The binder, an antibody Fv, covered a surface of dynein light chain roadblock (Euteleostomi) where the N-terminal helix lay beside a β-sheet. The sheet offered mostly hydrophobic side chains, whereas the helix exposed polar ones and charges of both signs. All structures and outcomes below were computed, and none was confirmed by experiment.

Target sequence: MAEVEETIKRIQSQKGVQGIIIVNAEGIPIKSTLDNSSTVQYAGNVHQLLMKARGMVRDIDPQNDLTFLRVRSKKNEIMIAPDKDYFLIVVQNPTE

Starting Fv: VH: QITLKESGPTLVKPTQTLTLTCTFSGFGPLAFMLDTSWIRQPPGKALEWLASINVFGYKHYNPSLKSRLTVTKDTSKNQVVLTMTNMDPVDTATYYCARANIDGLDYWGQGTLVTVSS VL: DIQMTQSPSSLSTSVGDRVTITCRASQDIDDDLAWYQQKPGKAPKLLIYDADKLQSGVASRFSGSGSGTDFTFTISSLQPEDVATYFCQQLDGFPWTFGQGTKLEIK

Numbering runs sequentially along each chain, without an antibody scheme. Binder residues are marked by chain, VH or VL, and unmarked residues belong to the target. Each mutant was built on the current lead, initially the starting Fv, and compared with it.

The first mutant paired VH Tyr58→Leu in CDR-H2 with VH Ile102→Leu in CDR-H3, and the bottom line was poorer predicted binding. The tyrosine had lain against Phe68 and Met79 and hydrogen-bonded to Arg70, while the isoleucine had touched Arg10. No reliable pose emerged. Leucine's inability to make that hydrogen bond was a plausible cause, although the swaps were not separated.

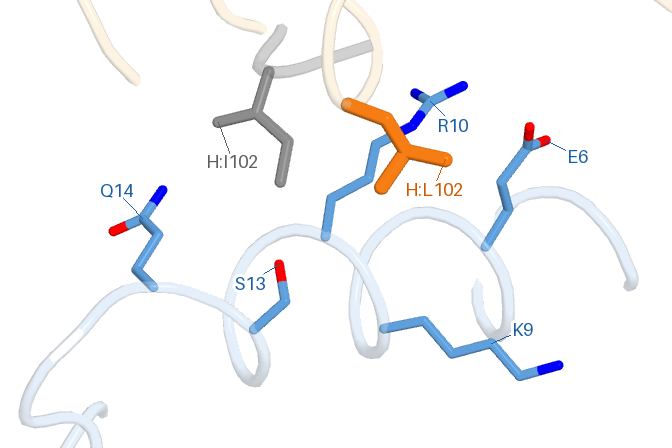
VH Ile102→Leu near Lys9 and Arg10, with the old side chain in gray, the new one in orange and target residues in blue. Only one of the repeated predictions is pictured each time, with dashes for its possible hydrogen bonds; the text follows the consensus of the predictions, so the two can differ.

VH Phe56→Met with VH Tyr58→Phe, both in CDR-H2, appeared to impair modelled binding. VH Phe56 had occupied a hydrophobic patch that included Phe68, Met79, Leu88 and Val90. The mutant, which could not be placed with confidence, lacked both that ring and the hydroxyl available to Arg70, and either loss may have mattered.

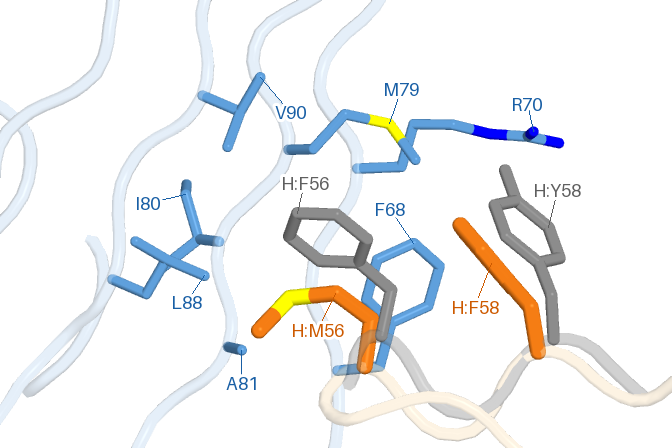
VH Phe56→Met and VH Tyr58→Phe with Phe68, Arg70, Met79 and Leu88.

If tested, VH Asn101→Tyr in CDR-H3 would be expected to trail the current lead. The asparagine had rested against Arg10. A bulky ring may have fitted poorly beside the helix, but the new pose was too uncertain to show this.

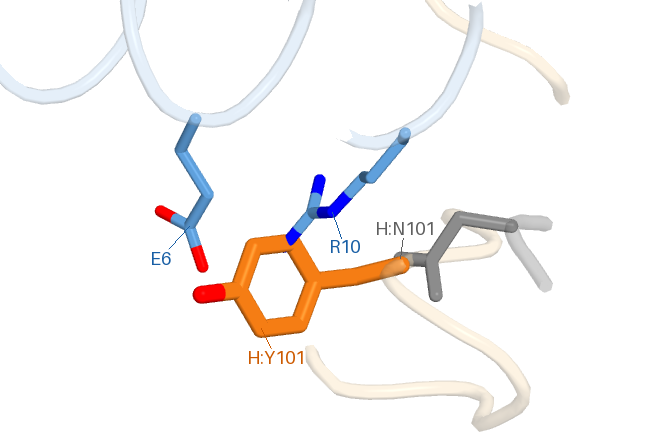
VH Asn101→Tyr beside Glu6 and Arg10.

Following VH Leu30→Asn in CDR-H1, the complex was predicted to be less stable. Leucine had nestled among Val4, Ile22 and Tyr86, where a polar amide would probably shed water with little compensation. The mutant's own contacts could not be assigned.

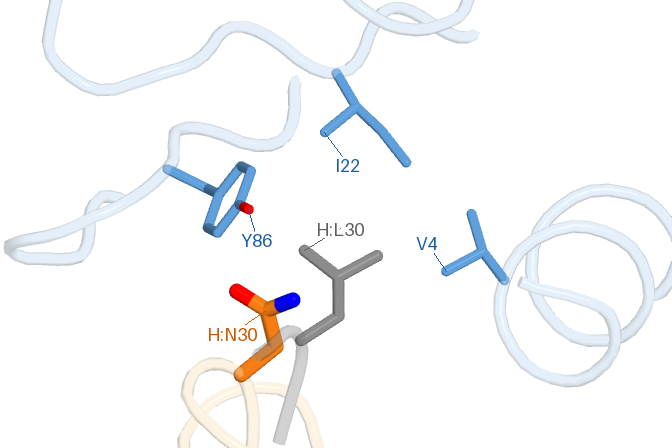
VH Leu30→Asn among Val4, Ile22 and Tyr86.

For VH Leu30→Met, the computed verdict was poorer binding. Methionine preserved hydrophobic character yet gave no dependable pose, suggesting that the site around Val4 and Ile22 also preferred leucine's branched shape.

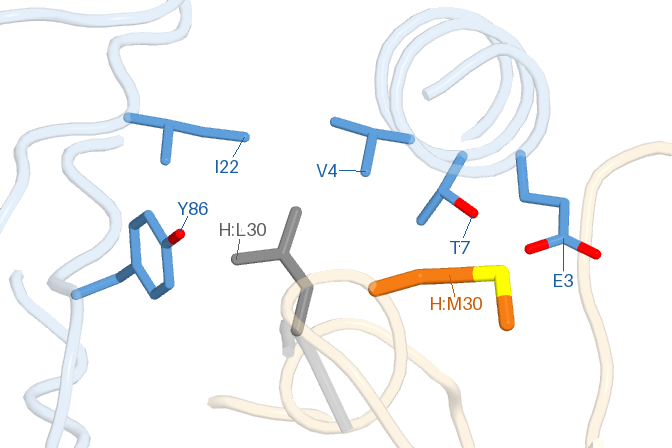
VH Leu30→Met with Val4, Thr7, Ile22 and Tyr86.

VH Pro29→Leu in CDR-H1, combined with VH Tyr58→His, was predicted to weaken binding. Proline had leaned on Tyr86 and may have stiffened the loop, while the shorter histidine might not have reached Arg70 as tyrosine had. With the binding geometry unresolved, both explanations remained tentative.

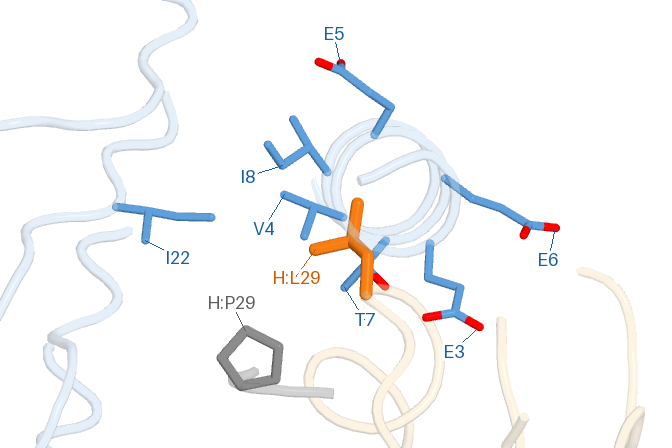
VH Pro29→Leu with Glu3, Val4, Thr7 and Ile22.

A mutant carrying VH Phe56→Tyr and VH Asn101→Leu was expected to come out behind the current lead. It added a hydroxyl to the ring that had faced Phe68 and Met79 and removed the amide next to Arg10. No trustworthy pose was obtained, and the loss could not be assigned to either swap.

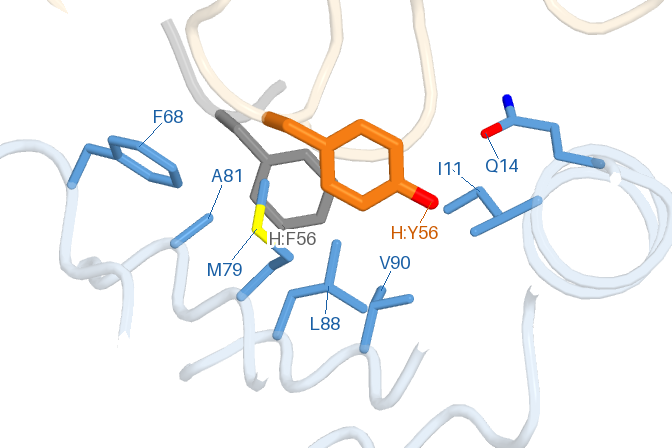
VH Phe56→Tyr with Phe68, Met79, Ala81 and Val90.

After VH Arg99→Trp and VH Asp103→Gln in CDR-H3, the modelled complex was less stable. The arginine had sat near the like charge of Arg10, and the aspartate had made no lasting target contact. Removing a repulsion would ordinarily help, so the old contacts did not explain the result, and the new ones were undefined.

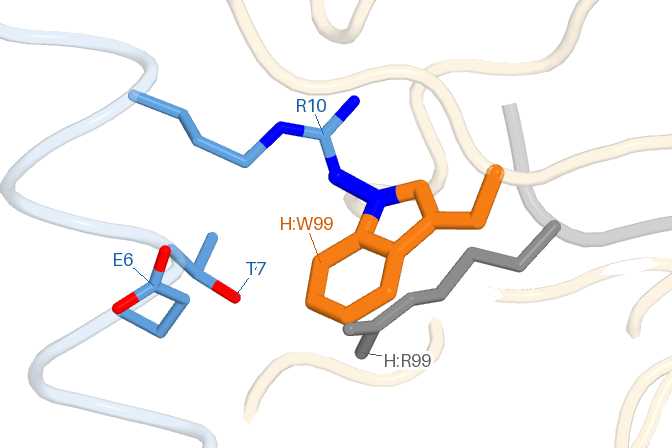
VH Arg99→Trp near Glu6, Thr7 and Arg10.

The net result of VH Leu34→Glu in CDR-H1 with VH Ala100→Ile in CDR-H3 was improved predicted binding. Neither original residue had engaged the target consistently. The glutamate now hydrogen-bonded to Thr7 and formed a salt bridge with Arg10, which the isoleucine only grazed. The polar contacts offered the likelier explanation, although neither swap was tried alone. Both entered the current lead.

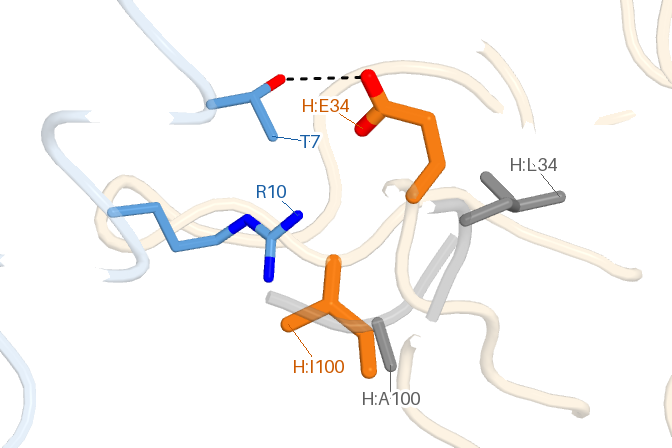
VH Leu34→Glu and VH Ala100→Ile with Thr7 and Arg10.

VH Phe56→Tyr, made alone on this background, appeared to improve computed binding and was carried forward. The ring kept Phe68, Met79, Ala81 and Val90 but left Ile80 and Leu88. Elsewhere, VH Tyr58 lost Met79 and VH Arg99 gained a salt bridge with Glu3, so the benefit may have come from a wider adjustment of the interface. The earlier loss with this swap could have reflected either the accompanying VH Asn101→Leu or the different background.

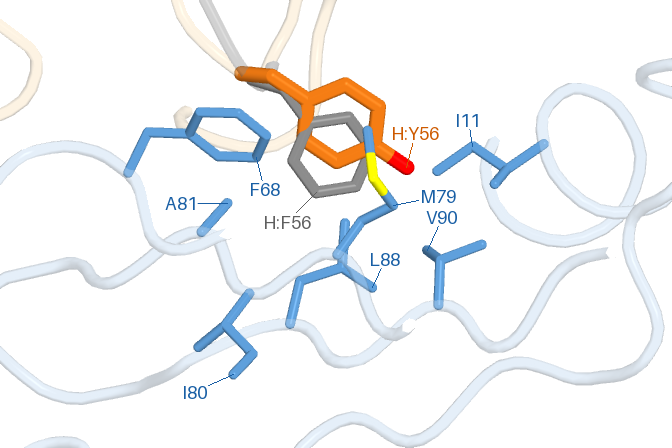
VH Phe56→Tyr with Phe68, Met79, Ile80, Ala81, Leu88 and Val90.

In a test, VH Phe32→Trp in CDR-H1 would be expected to fall behind the current lead. Tryptophan retained the packing on Ala81, Asp83, Tyr86, Phe87 and Leu88 and added a hydrogen bond to Asp83, while VH Tyr58 regained Met79. However, VH Glu34 stopped packing against Thr7, and the bridge from VH Arg99 to Glu3 disappeared. The larger ring may have gained locally at the expense of the fit along the helix.

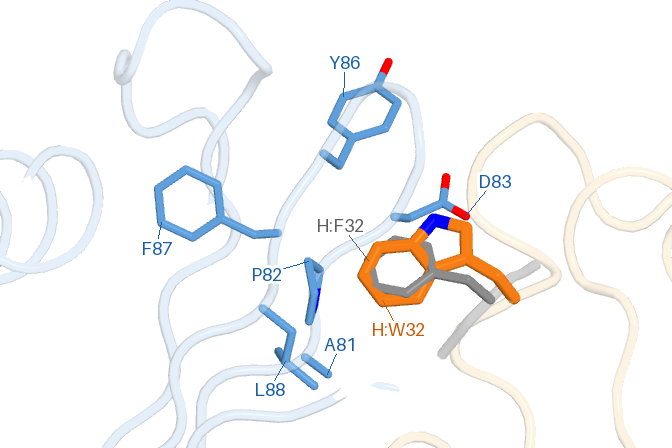
VH Phe32→Trp among Ala81, Asp83, Tyr86 and Leu88.

With VH Thr36→Phe in CDR-H1 and VH Ile100→Leu in CDR-H3, the predicted complex was more stable, and both swaps joined the current lead. Leucine kept a backbone hydrogen bond to Arg10 that isoleucine had by then acquired, and it also packed against that residue, perhaps because its branch lay farther from the backbone. VH position 36 made no persistent target contact before or after, though an indirect contribution remained possible.

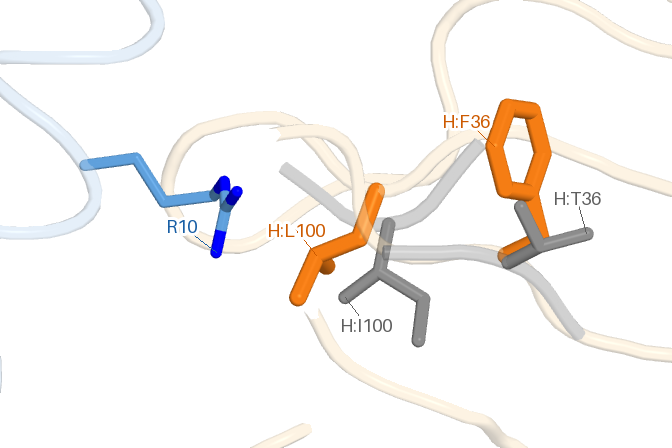
VH Ile100→Leu and VH Thr36→Phe with Arg10.

For VH Glu34→His with VH Ile102→Asn, the bottom line was much poorer predicted binding. Histidine kept the hydrogen bond to Thr7 but lost the packing there and the negative charge. Asparagine only brushed Arg10, whereas isoleucine had lain against both Lys9 and Arg10. VH Asp35 and VH Leu100 also ceased packing on Arg10, although VH Asn101 began to, and VH Phe32 lost Phe87. Together the swaps probably loosened the hold on the helix.

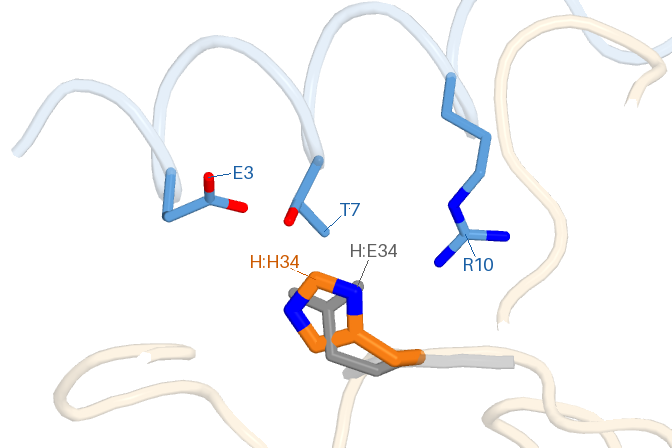
VH Glu34→His beside Glu3, Thr7 and Arg10.

VH Phe32→His with VH Tyr58→Met appeared to impair modelled binding severely. The first swap put a more polar ring where phenylalanine had met Tyr86 and Leu88, and the second removed the side chain that had touched Phe68 and hydrogen-bonded to Arg70. Either could have been costly, and no clear binding mode was found.

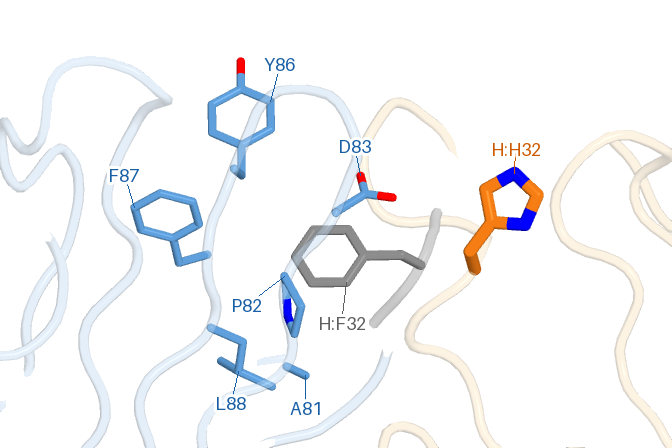
VH Phe32→His among Ala81, Asp83, Tyr86 and Leu88.

VH Tyr56→Leu was expected to come out far behind the current lead. Tyrosine had packed against Phe68 and Met79, and the mutant could not be positioned reliably. The patch seemed to need a broad aromatic face, consistent with the earlier mutant containing methionine here.

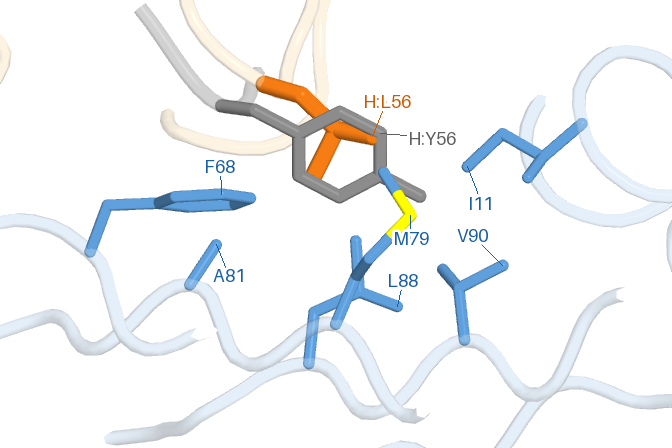
VH Tyr56→Leu with Phe68, Met79, Ala81 and Val90.

Following VH Glu34→Tyr, the computed complex was far less stable. The hydrogen bond to Thr7 survived, but the packing on it did not. Although VH Tyr56 regained Ala81, packing was also lost between VH Ile2 and Glu3, VH Asp35 and Arg10, and VH Ile102 and Lys9. As with histidine, the hydrogen bond alone seemed insufficient, and a flexible acid probably suited the neighborhood of Arg10 better.

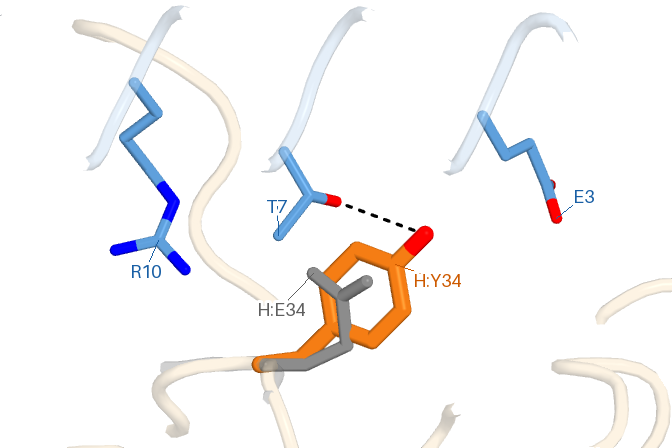
VH Glu34→Tyr beside Glu3, Thr7 and Arg10.

The verdict on VH Leu30→Val with VH Asp35→Glu, both in CDR-H1, was much weaker predicted binding. The shorter valine kept Val4 and Tyr86 but no longer reached Ile22. Glutamate preserved the packing and salt bridge with Arg10 and added a hydrogen bond to Gln14, yet VH Ile2 and VH Arg99 both lost Glu3. An underfilled site at VH position 30 agreed with the other swaps there, although the longer acid may also have shifted the loop.

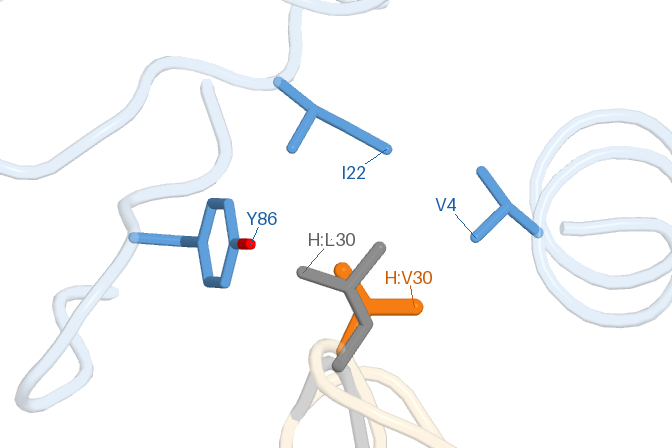
VH Leu30→Val among Val4, Ile22 and Tyr86.

The best design overall differed from the start by VH Leu34→Glu, VH Thr36→Phe, VH Phe56→Tyr and VH Ala100→Leu. Its predicted binding was far better than that of the starting Fv, and its confidently modelled contacts all came from VH.

Final Fv: VH: QITLKESGPTLVKPTQTLTLTCTFSGFGPLAFMEDFSWIRQPPGKALEWLASINVYGYKHYNPSLKSRLTVTKDTSKNQVVLTMTNMDPVDTATYYCARLNIDGLDYWGQGTLVTVSS VL: DIQMTQSPSSLSTSVGDRVTITCRASQDIDDDLAWYQQKPGKAPKLLIYDADKLQSGVASRFSGSGSGTDFTFTISSLQPEDVATYFCQQLDGFPWTFGQGTKLEIK

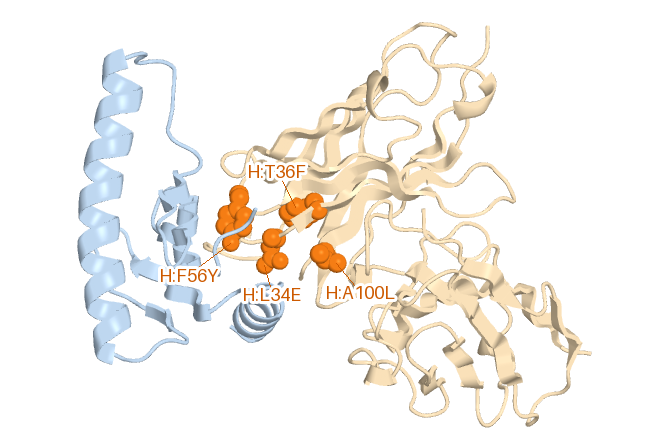
The whole final complex, with the target in pale blue, the binder in pale orange and side chains that differ from the start as orange spheres.

On and around the sheet, the predictions favored closely fitted hydrophobic and aromatic side chains: VH Leu30 against Val4, Ile22 and Tyr86, VH Phe32 against Ala81 and Leu88, VH Tyr56 on Phe68 and Met79, and VH Tyr58 hydrogen-bonding to Arg70. Along the helix, they favored complementary polar groups, with VH Glu34 at Thr7, VH Asp35 holding the final salt bridge to Arg10, VH Arg99 paired with Glu3 and VH Asn101 bonded to Glu6, while aliphatic VH Leu100 and VH Ile102 packed around Arg10. They disfavored departures from leucine at VH position 30, loss of the ring at VH position 56, a larger ring at VH position 32 and rings at VH positions 34 or 101. Every mutant that replaced VH Tyr58 also fared worse, though always alongside another swap. An added hydrogen bond brought no predicted gain when contacts along the helix were lost with it.